# Mutating a minibinder against a DUF4376 domain-containing protein

The surface this binder covers is almost entirely helical. Its middle is rich in alanine and bordered by larger hydrophobic side chains, with glutamines toward one end and a tyrosine, arginines and lysines toward the other. It belongs to a DUF4376 domain-containing protein from Gammaproteobacteria, and the sequence shown may be just one domain of that protein.

Target sequence: MIKWETVKTADDKLAEYIATKNQWLNTERDRLIAAGVDHAGYRYQTAERNIADLMGAIQVAQLAAAAGQQFTTQWLTEDNVTVPMNLQDLAALGAAVAHHKAALVYKCRDHKDAILALESKESIDNYILNITW

The starting design is a 74-residue minibinder that lays two helices across this surface.

Starting sequence: SLEEELEQDEKILEELEALIEEYAEEYEEKYGPNEDDDDDDEIRKILGMIQLFEFALEAYKEAIEAKEEEEEEQ

Modelled complex:
Amino acid sequence: MIKWETVKTADDKLAEYIATKNQWLNTERDRLIAAGVDHAGYRYQTAERNIADLMGAIQVAQLAAAAGQQFTTQWLTEDNVTVPMNLQDLAALGAAVAHHKAALVYKCRDHKDAILALESKESIDNYILNITW
Amino acid sequence: SLEEELEQDEKILEELEALIEEYAEEYEEKYGPNEDDDDDDEIRKILGMIQLFEFALEAYKEAIEAKEEEEEEQ
Repeated sequence: MIKWETVKTADDKLAEYIATKNQWLNTERDRLIAAGVDHAGYRYQTAERNIADLMGAIQVAQLAAAAGQQFTTQWLTEDNVTVPMNLQDLAALGAAVAHHKAALVYKCRDHKDAILALESKESIDNYILNITW
Repeated sequence: SLEEELEQDEKILEELEALIEEYAEEYEEKYGPNEDDDDDDEIRKILGMIQLFEFALEAYKEAIEAKEEEEEEQ
């Protein structure tokens, strides 16, 4: 007698629980990425829109430089202070943003690997309760 | 000064190359290939961002150096 529907094993249930926690980790990673970065005495916003604007500003600055023109833009901090930035300033901020993102992505992957090695819901819950970023 | 600008460019380029080495080149070695992992996609986006910044700074350095050479010839 073979039933069409199969009963989930304990391993299947644990894998589903881990997948749920991986999604939570992705959400936390993205929240922390978007929470801003400190750079050169100011805090800058790092939401997707802010990063896209930064990349666009660097491209405009590069085009101006290729045309032999000076480029300065007013970049807004989290506290609404404007900071004048040329290409080099924008690229330095870009490096800080890239480091910020990369560190959180790397850490998120470390957490996923750590959770994958755990063998019970209780141990996963304890790991997450004490999680650091 | 021109010397200060070139020195700042080189410092930023060194930082960007260190980021590539630490976070992008070592990633696949540590975690292996995982085409379905959301983190792999984010690493690829970071690589593209860093490469854009490096391209912009290299282009700026070349433009400054070319202009300096023209002025010396005149």

None of these binders has been made or assayed, so every structure and outcome here is computed rather than measured. Each mutant is built from, and compared with, the best design so far, called the working design.

## 1. Y27T

Tyr27, in the binder's first helix, rests against target Tyr106 and hydrogen-bonds to target Arg109. With threonine in its place, the mutant is predicted to bind worse, and tyrosine stays.

Thr27 hardly reaches either partner, probably because it is too short to stand in for the ring and its hydroxyl. Farther along the helix, contacts with target Gln88 and Ala91 also disappear.

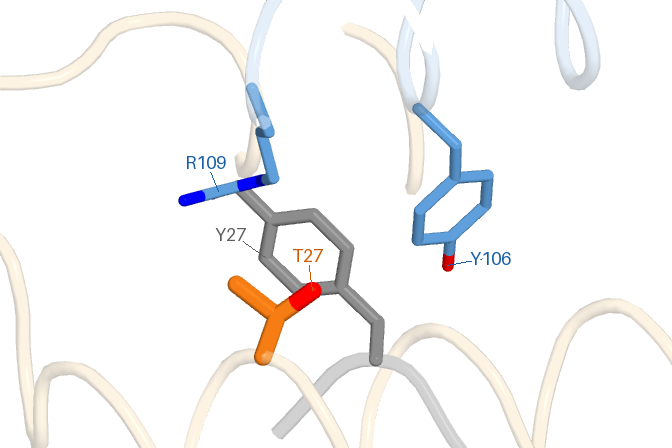
Y27T beside target Tyr106 and Arg109, with the old side chain in gray, the new one in orange and target residues in blue. Dashes in these pictures mark polar contacts in a single prediction; some don't hold up in repeat predictions, and the text doesn't count them.

## 2. F53L

This mutation puts leucine in place of Phe53, whose ring projects from the binder's second helix onto target Met55, Ile58 and Gly94. Computed binding is about the same, so the working design keeps phenylalanine.

Leu53 sits against target Ala91, Gly94 and Ala95, while binder Leu52 picks up target Ile58. The hydrophobic contacts seem to be redistributed, which may offset the loss of the ring.

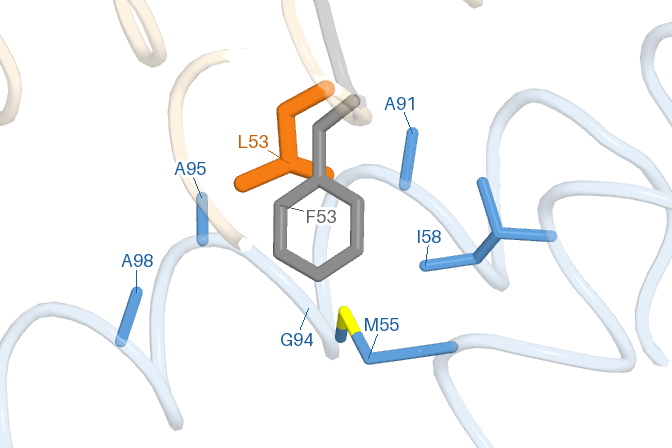
F53L among target Met55, Ile58, Ala91, Gly94, Ala95 and Ala98.

## 3. D37Y

Asp37, near the start of the binder's second helix, forms salt bridges with target Arg109 and Lys112. Replacing it with tyrosine is strongly disfavored by the calculation, and the mutation is dropped.

The mutant cannot be placed reliably on the target, so its contacts are unknown. A bulky, neutral ring plausibly fits poorly where a compact carboxylate meets two positive charges.

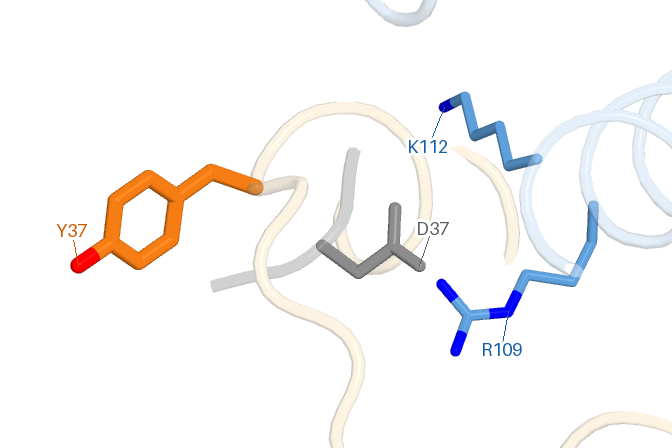
D37Y with target Arg109 and Lys112.

## 4. A56G

Glycine removes the methyl group with which binder Ala56, in the second helix, touches target Gln62. The mutant is expected to be a much weaker binder, and alanine is retained.

No dependable bound structure emerges. Besides giving up a small contact, glycine makes the backbone more flexible and may destabilize a helix that carries much of the interface.

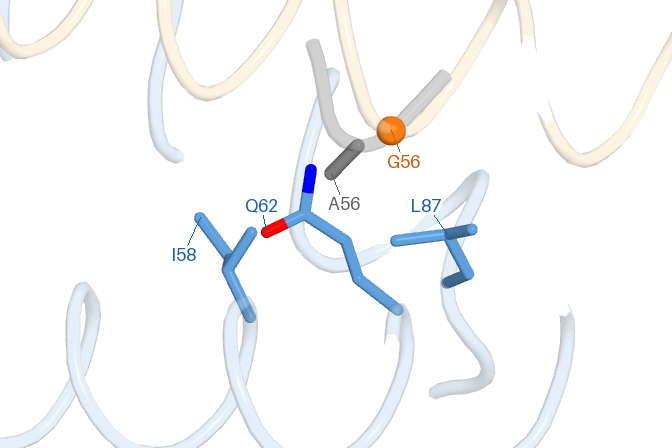
A56G near target Ile58, Gln62 and Leu87.

## 5. D37E

Glutamate keeps the charge that binder Asp37 offers to target Arg109 and Lys112, on a side chain one methylene longer. Computed binding goes down sharply, leaving aspartate in place.

The complex is too uncertain to inspect. Since both tyrosine and glutamate fare badly, charge alone seems insufficient here. Aspartate's short reach, or its ability to stabilize the beginning of a helix, may matter too.

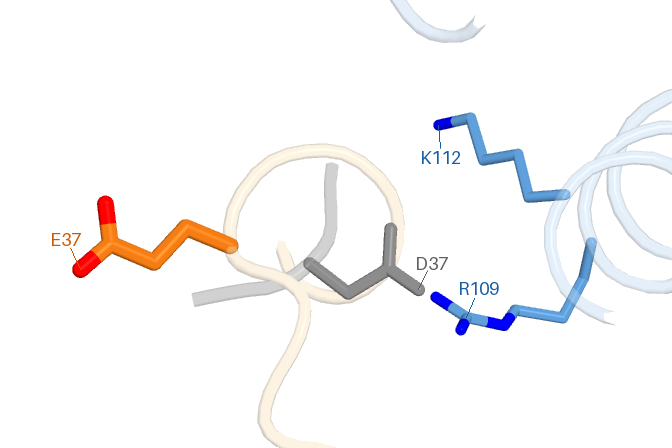
D37E alongside target Arg109 and Lys112.

## 6. I43Y

Binder Ile43 leans from the second helix onto target Val105, and here it becomes tyrosine. This mutant is far inferior by the score and is set aside.

Its position on the target is unresolved. One reasonable inference is that a long ring with a polar tip cannot fit the space isoleucine occupies.

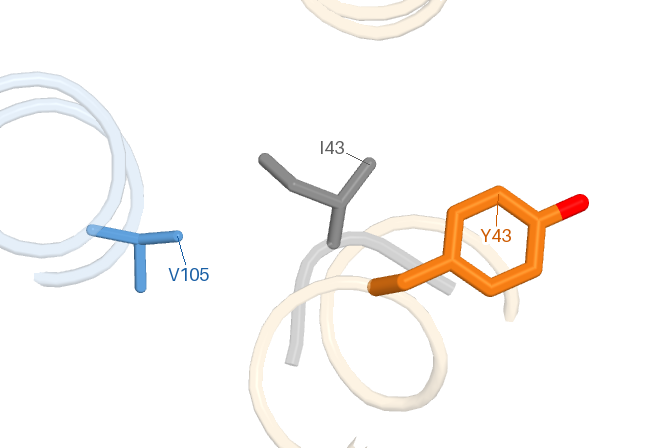
I43Y next to target Val105, with the mutant superimposed on the earlier design's pose.

## 7. I43V

Valine keeps the branched, hydrophobic character of binder Ile43 but presents one carbon fewer to target Val105. It is predicted to bind much worse, so isoleucine remains.

Again there is no trustworthy complex. With both a larger and a smaller residue disfavored, the site may need a close fit, although the contact with Val105 alone does not explain so large a loss.

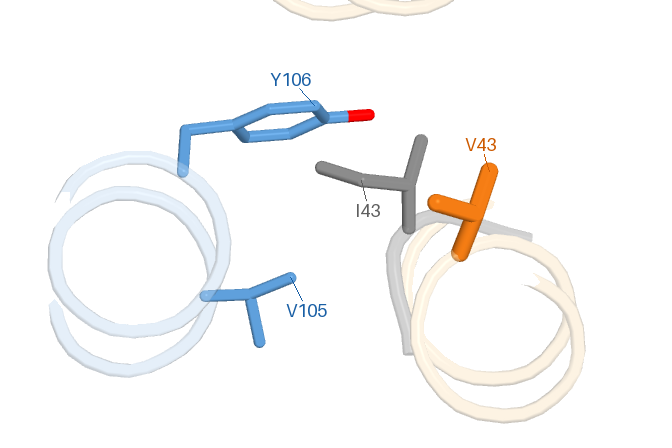
I43V with target Val105 and Tyr106.

## 8. Y23F

Tyr23, in the binder's first helix, hydrogen-bonds to target His99 and lies against His99, Ala102 and Tyr106. Phenylalanine removes only its hydroxyl. The mutant is disfavored by the calculation and is not kept.

Phe23 still meets target Ala102 and Tyr106 and makes a backbone hydrogen bond to the latter, but its contacts with His99 are gone. Binder Gln8 and Ile12 also lose touch with target Gln88. The hydroxyl probably helps anchor this helix.

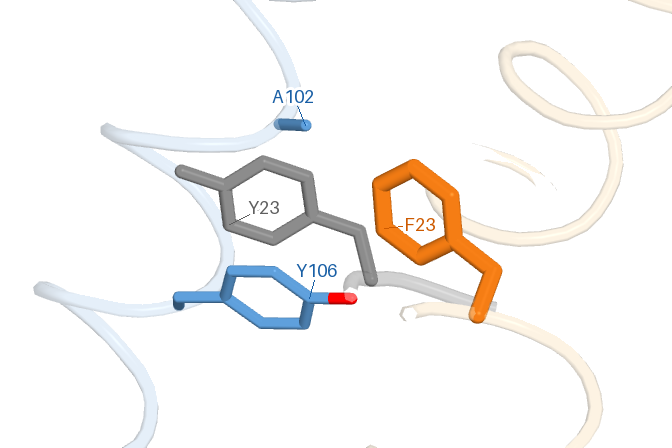
Y23F beside target Ala102 and Tyr106, with the old binder superimposed on the new pose.

## 9. L52D

Aspartate replaces Leu52, a second-helix residue of the binder that touches target Met55 and Gln59. Computed binding goes down steeply, and the working design is unchanged.

The prediction gives no reliable arrangement of the two proteins. A carboxylate is costly to pull out of water, and neither target neighbor offers a positive charge in return, so this position likely needs a nonpolar side chain.

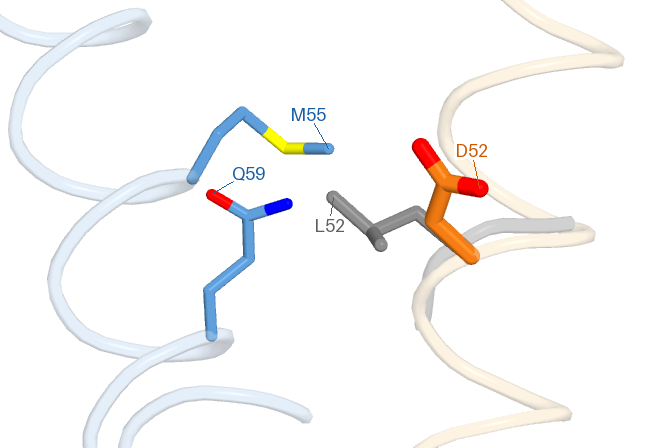
L52D near target Met55 and Gln59.

## 10. D39Q

Binder Asp39, early in the second helix, forms salt bridges with target Arg29 and Lys112 and touches Val105. With glutamine here, the mutant is expected to be a far weaker binder and is discarded.

Its contacts cannot be assigned with confidence. The flexible, neutral amide may give up the salt bridges without supplying anything useful in their place.

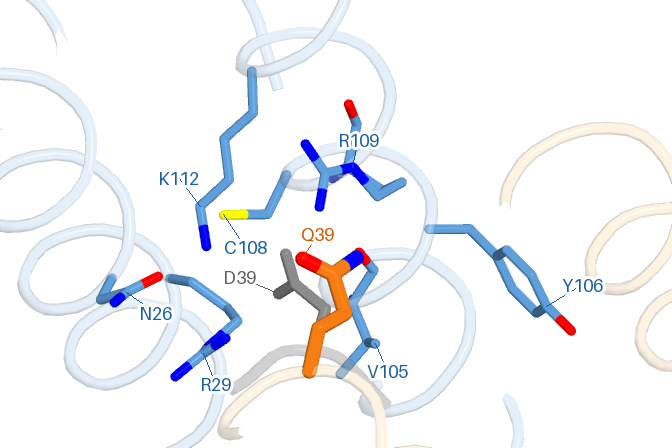
D39Q amid target residues including Arg29, Val105, Arg109 and Lys112.

## 11. D9N

Asp9, in the binder's first helix, sits against target Gln88 and hydrogen-bonds to it. Asparagine has nearly the same shape without the charge. The mutant is predicted to bind better and becomes the working design.

Asn9 keeps both interactions. Elsewhere, binder Ile46 gains target Ala98, while binder Glu5 and Tyr60 lose contacts with target Gln88, and binder Glu42 loses its salt bridge to target Lys101. These shifts do not clearly explain the gain. Perhaps a neutral amide is easier to bury, or eases repulsion within a very acidic helix.

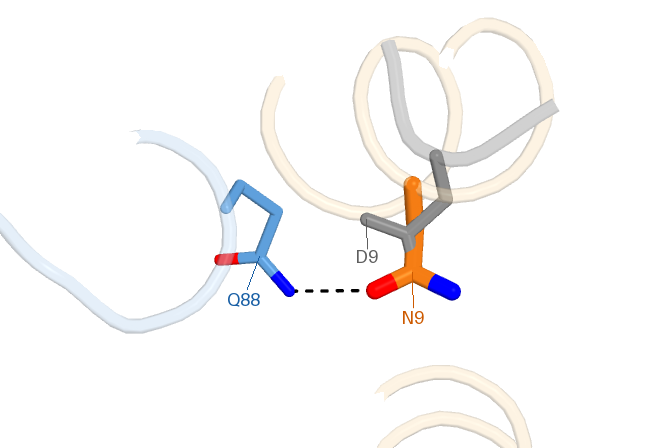
D9N with target Gln88.

## 12. L16F

In the design now carrying Asn9, phenylalanine replaces binder Leu16, which meets target Ala95 from the first helix. The result is far inferior by the score, and leucine stays.

The binding geometry is uncertain. A helix can approach an alanine closely, so there may be too little room for a rigid aromatic ring.

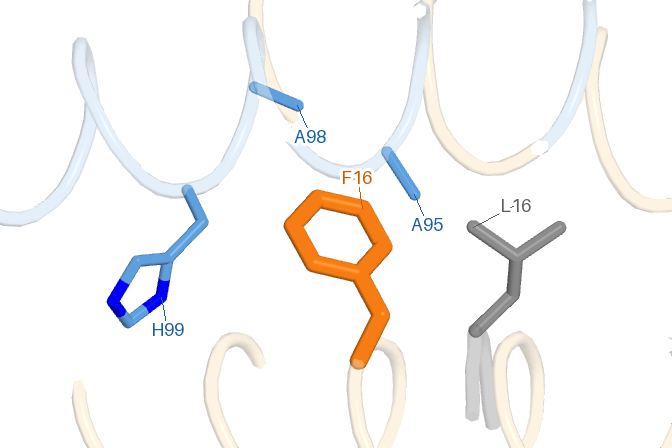
L16F near target Ala95, Ala98 and His99.

## 13. L52F

Binder Leu52, which in the current working design touches only target Gln59, now becomes phenylalanine. Computed binding goes up, and L52F is carried forward with D9N.

Phe52 keeps Gln59 and also reaches target Met55 and Ile58. The broader ring probably covers this hydrophobic patch more fully, a reading consistent with the poor result for aspartate at the same position.

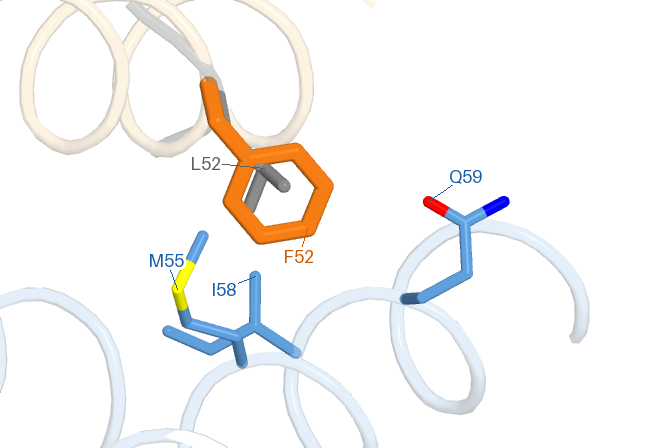
L52F beside target Met55, Ile58 and Gln59.

## 14. E15K

Lysine reverses the charge of Glu15, a first-helix residue of the binder that now only grazes target Ala95. Predicted binding is essentially unchanged, and glutamate is kept.

Lys15 makes just as little contact. With no close charged partner on the target, the sign of the charge here appears to matter little.

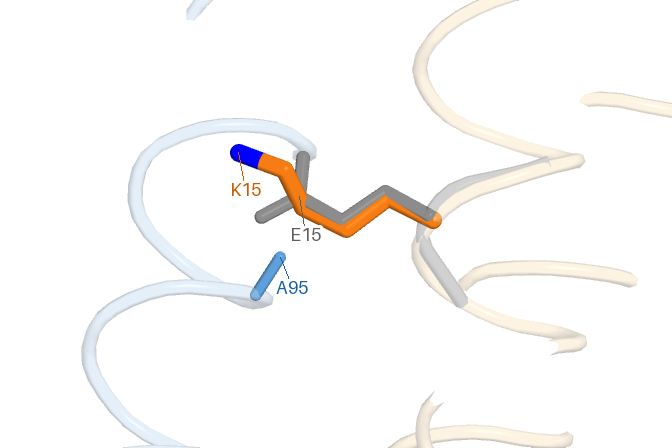
E15K with target Ala95.

## 15. L57T

Binder Leu57, in the second helix, nestles against target Leu87, Gln88 and Ala91. Changing it to threonine is heavily disfavored by the calculation, so leucine remains.

No credible complex is obtained. Threonine is shorter, more polar and less suited to helices, and any of these could loosen this largely nonpolar contact.

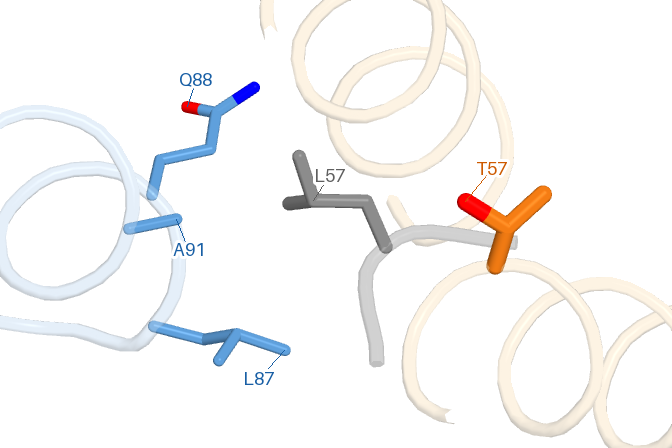
L57T among target Leu87, Gln88 and Ala91.

## 16. I43T

Binder Ile43 now touches both Val105 and Tyr106 of the target. Threonine preserves its branching but shortens it and adds a hydroxyl. The mutant is predicted to bind far worse and is rejected.

Its placement is too doubtful to show new contacts. Together with tyrosine and valine, this result suggests that the site depends on isoleucine's particular nonpolar shape.

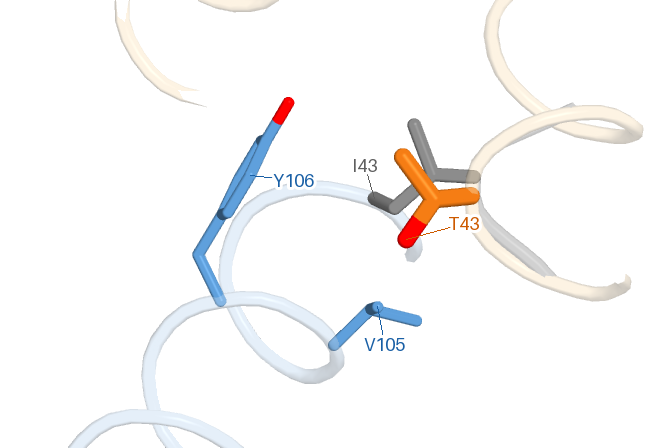
I43T next to target Val105 and Tyr106.

## 17. D39F

In the working design, binder Asp39 forms salt bridges with target Arg29, Arg109 and Lys112. Phenylalanine exchanges its carboxylate for a hydrophobic ring. This mutant is far superior by the score, and the mutation is kept.

Phe39 lies against target Val105, Tyr106 and Arg109. Binder Asp38 gains a salt bridge to target Lys112, binder Tyr31 a hydrogen bond to target Asp110, and binder Ile46 a contact with target Val105. Some first-helix contacts with target His99 and Tyr106 are lost.

The ring likely buries nonpolar surface within this charged region while neighboring acids satisfy the charges. That would also account for the contrast with glutamine, which removes the same charge but offers no comparable hydrophobic face.

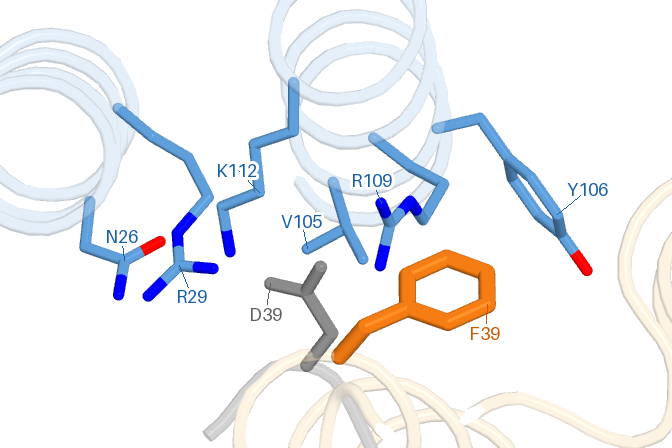
D39F with target Asn26, Arg29, Val105, Tyr106, Arg109 and Lys112.

## The final design and what the target wants

The best design is D9N+L52F+D39F. It is predicted to bind far better than the starting design, and its interface is modelled with confidence.

Final sequence: SLEEELEQNEKILEELEALIEEYAEEYEEKYGPNEDDDFDDEIRKILGMIQFFEFALEAYKEAIEAKEEEEEEQ

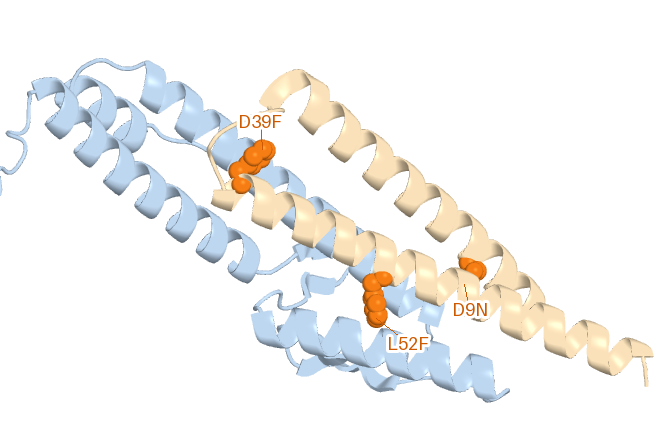
The whole final complex, with the target in pale blue, the binder in pale orange and the side chains of D9N+L52F+D39F as orange spheres.

The predictions favor a hydrophobic face along the binder's second helix. Phe39 and Ile43 cover target Val105 and Tyr106, and binder Ile46, Met49 and Ile50 span the middle. Binder Phe52 and Phe53 meet target Met55 and Ile58, while binder Leu57 meets target Leu87 and Ala91. Phenylalanine is the favored residue tried at positions 39 and 52, whereas leucine serves about equally well at 53.

Around that face, the calculation prefers specific polar groups on the binder: asparagine at 9 for target Gln88, and tyrosines at 23 and 27, which initially hydrogen-bond to target His99 and Arg109. Aspartate is preferred at binder position 37 in the starting design, although in the final complex its neighbors Asp36 and Asp38 make the salt bridges to the target's basic patch. Binder position 15 tolerates either charge.

The predictions argue against enlarging binder Leu16 to phenylalanine, making Ile43 larger, smaller or more polar, and placing glutamine at 39, aspartate at 52, glycine at 56 or threonine at 57.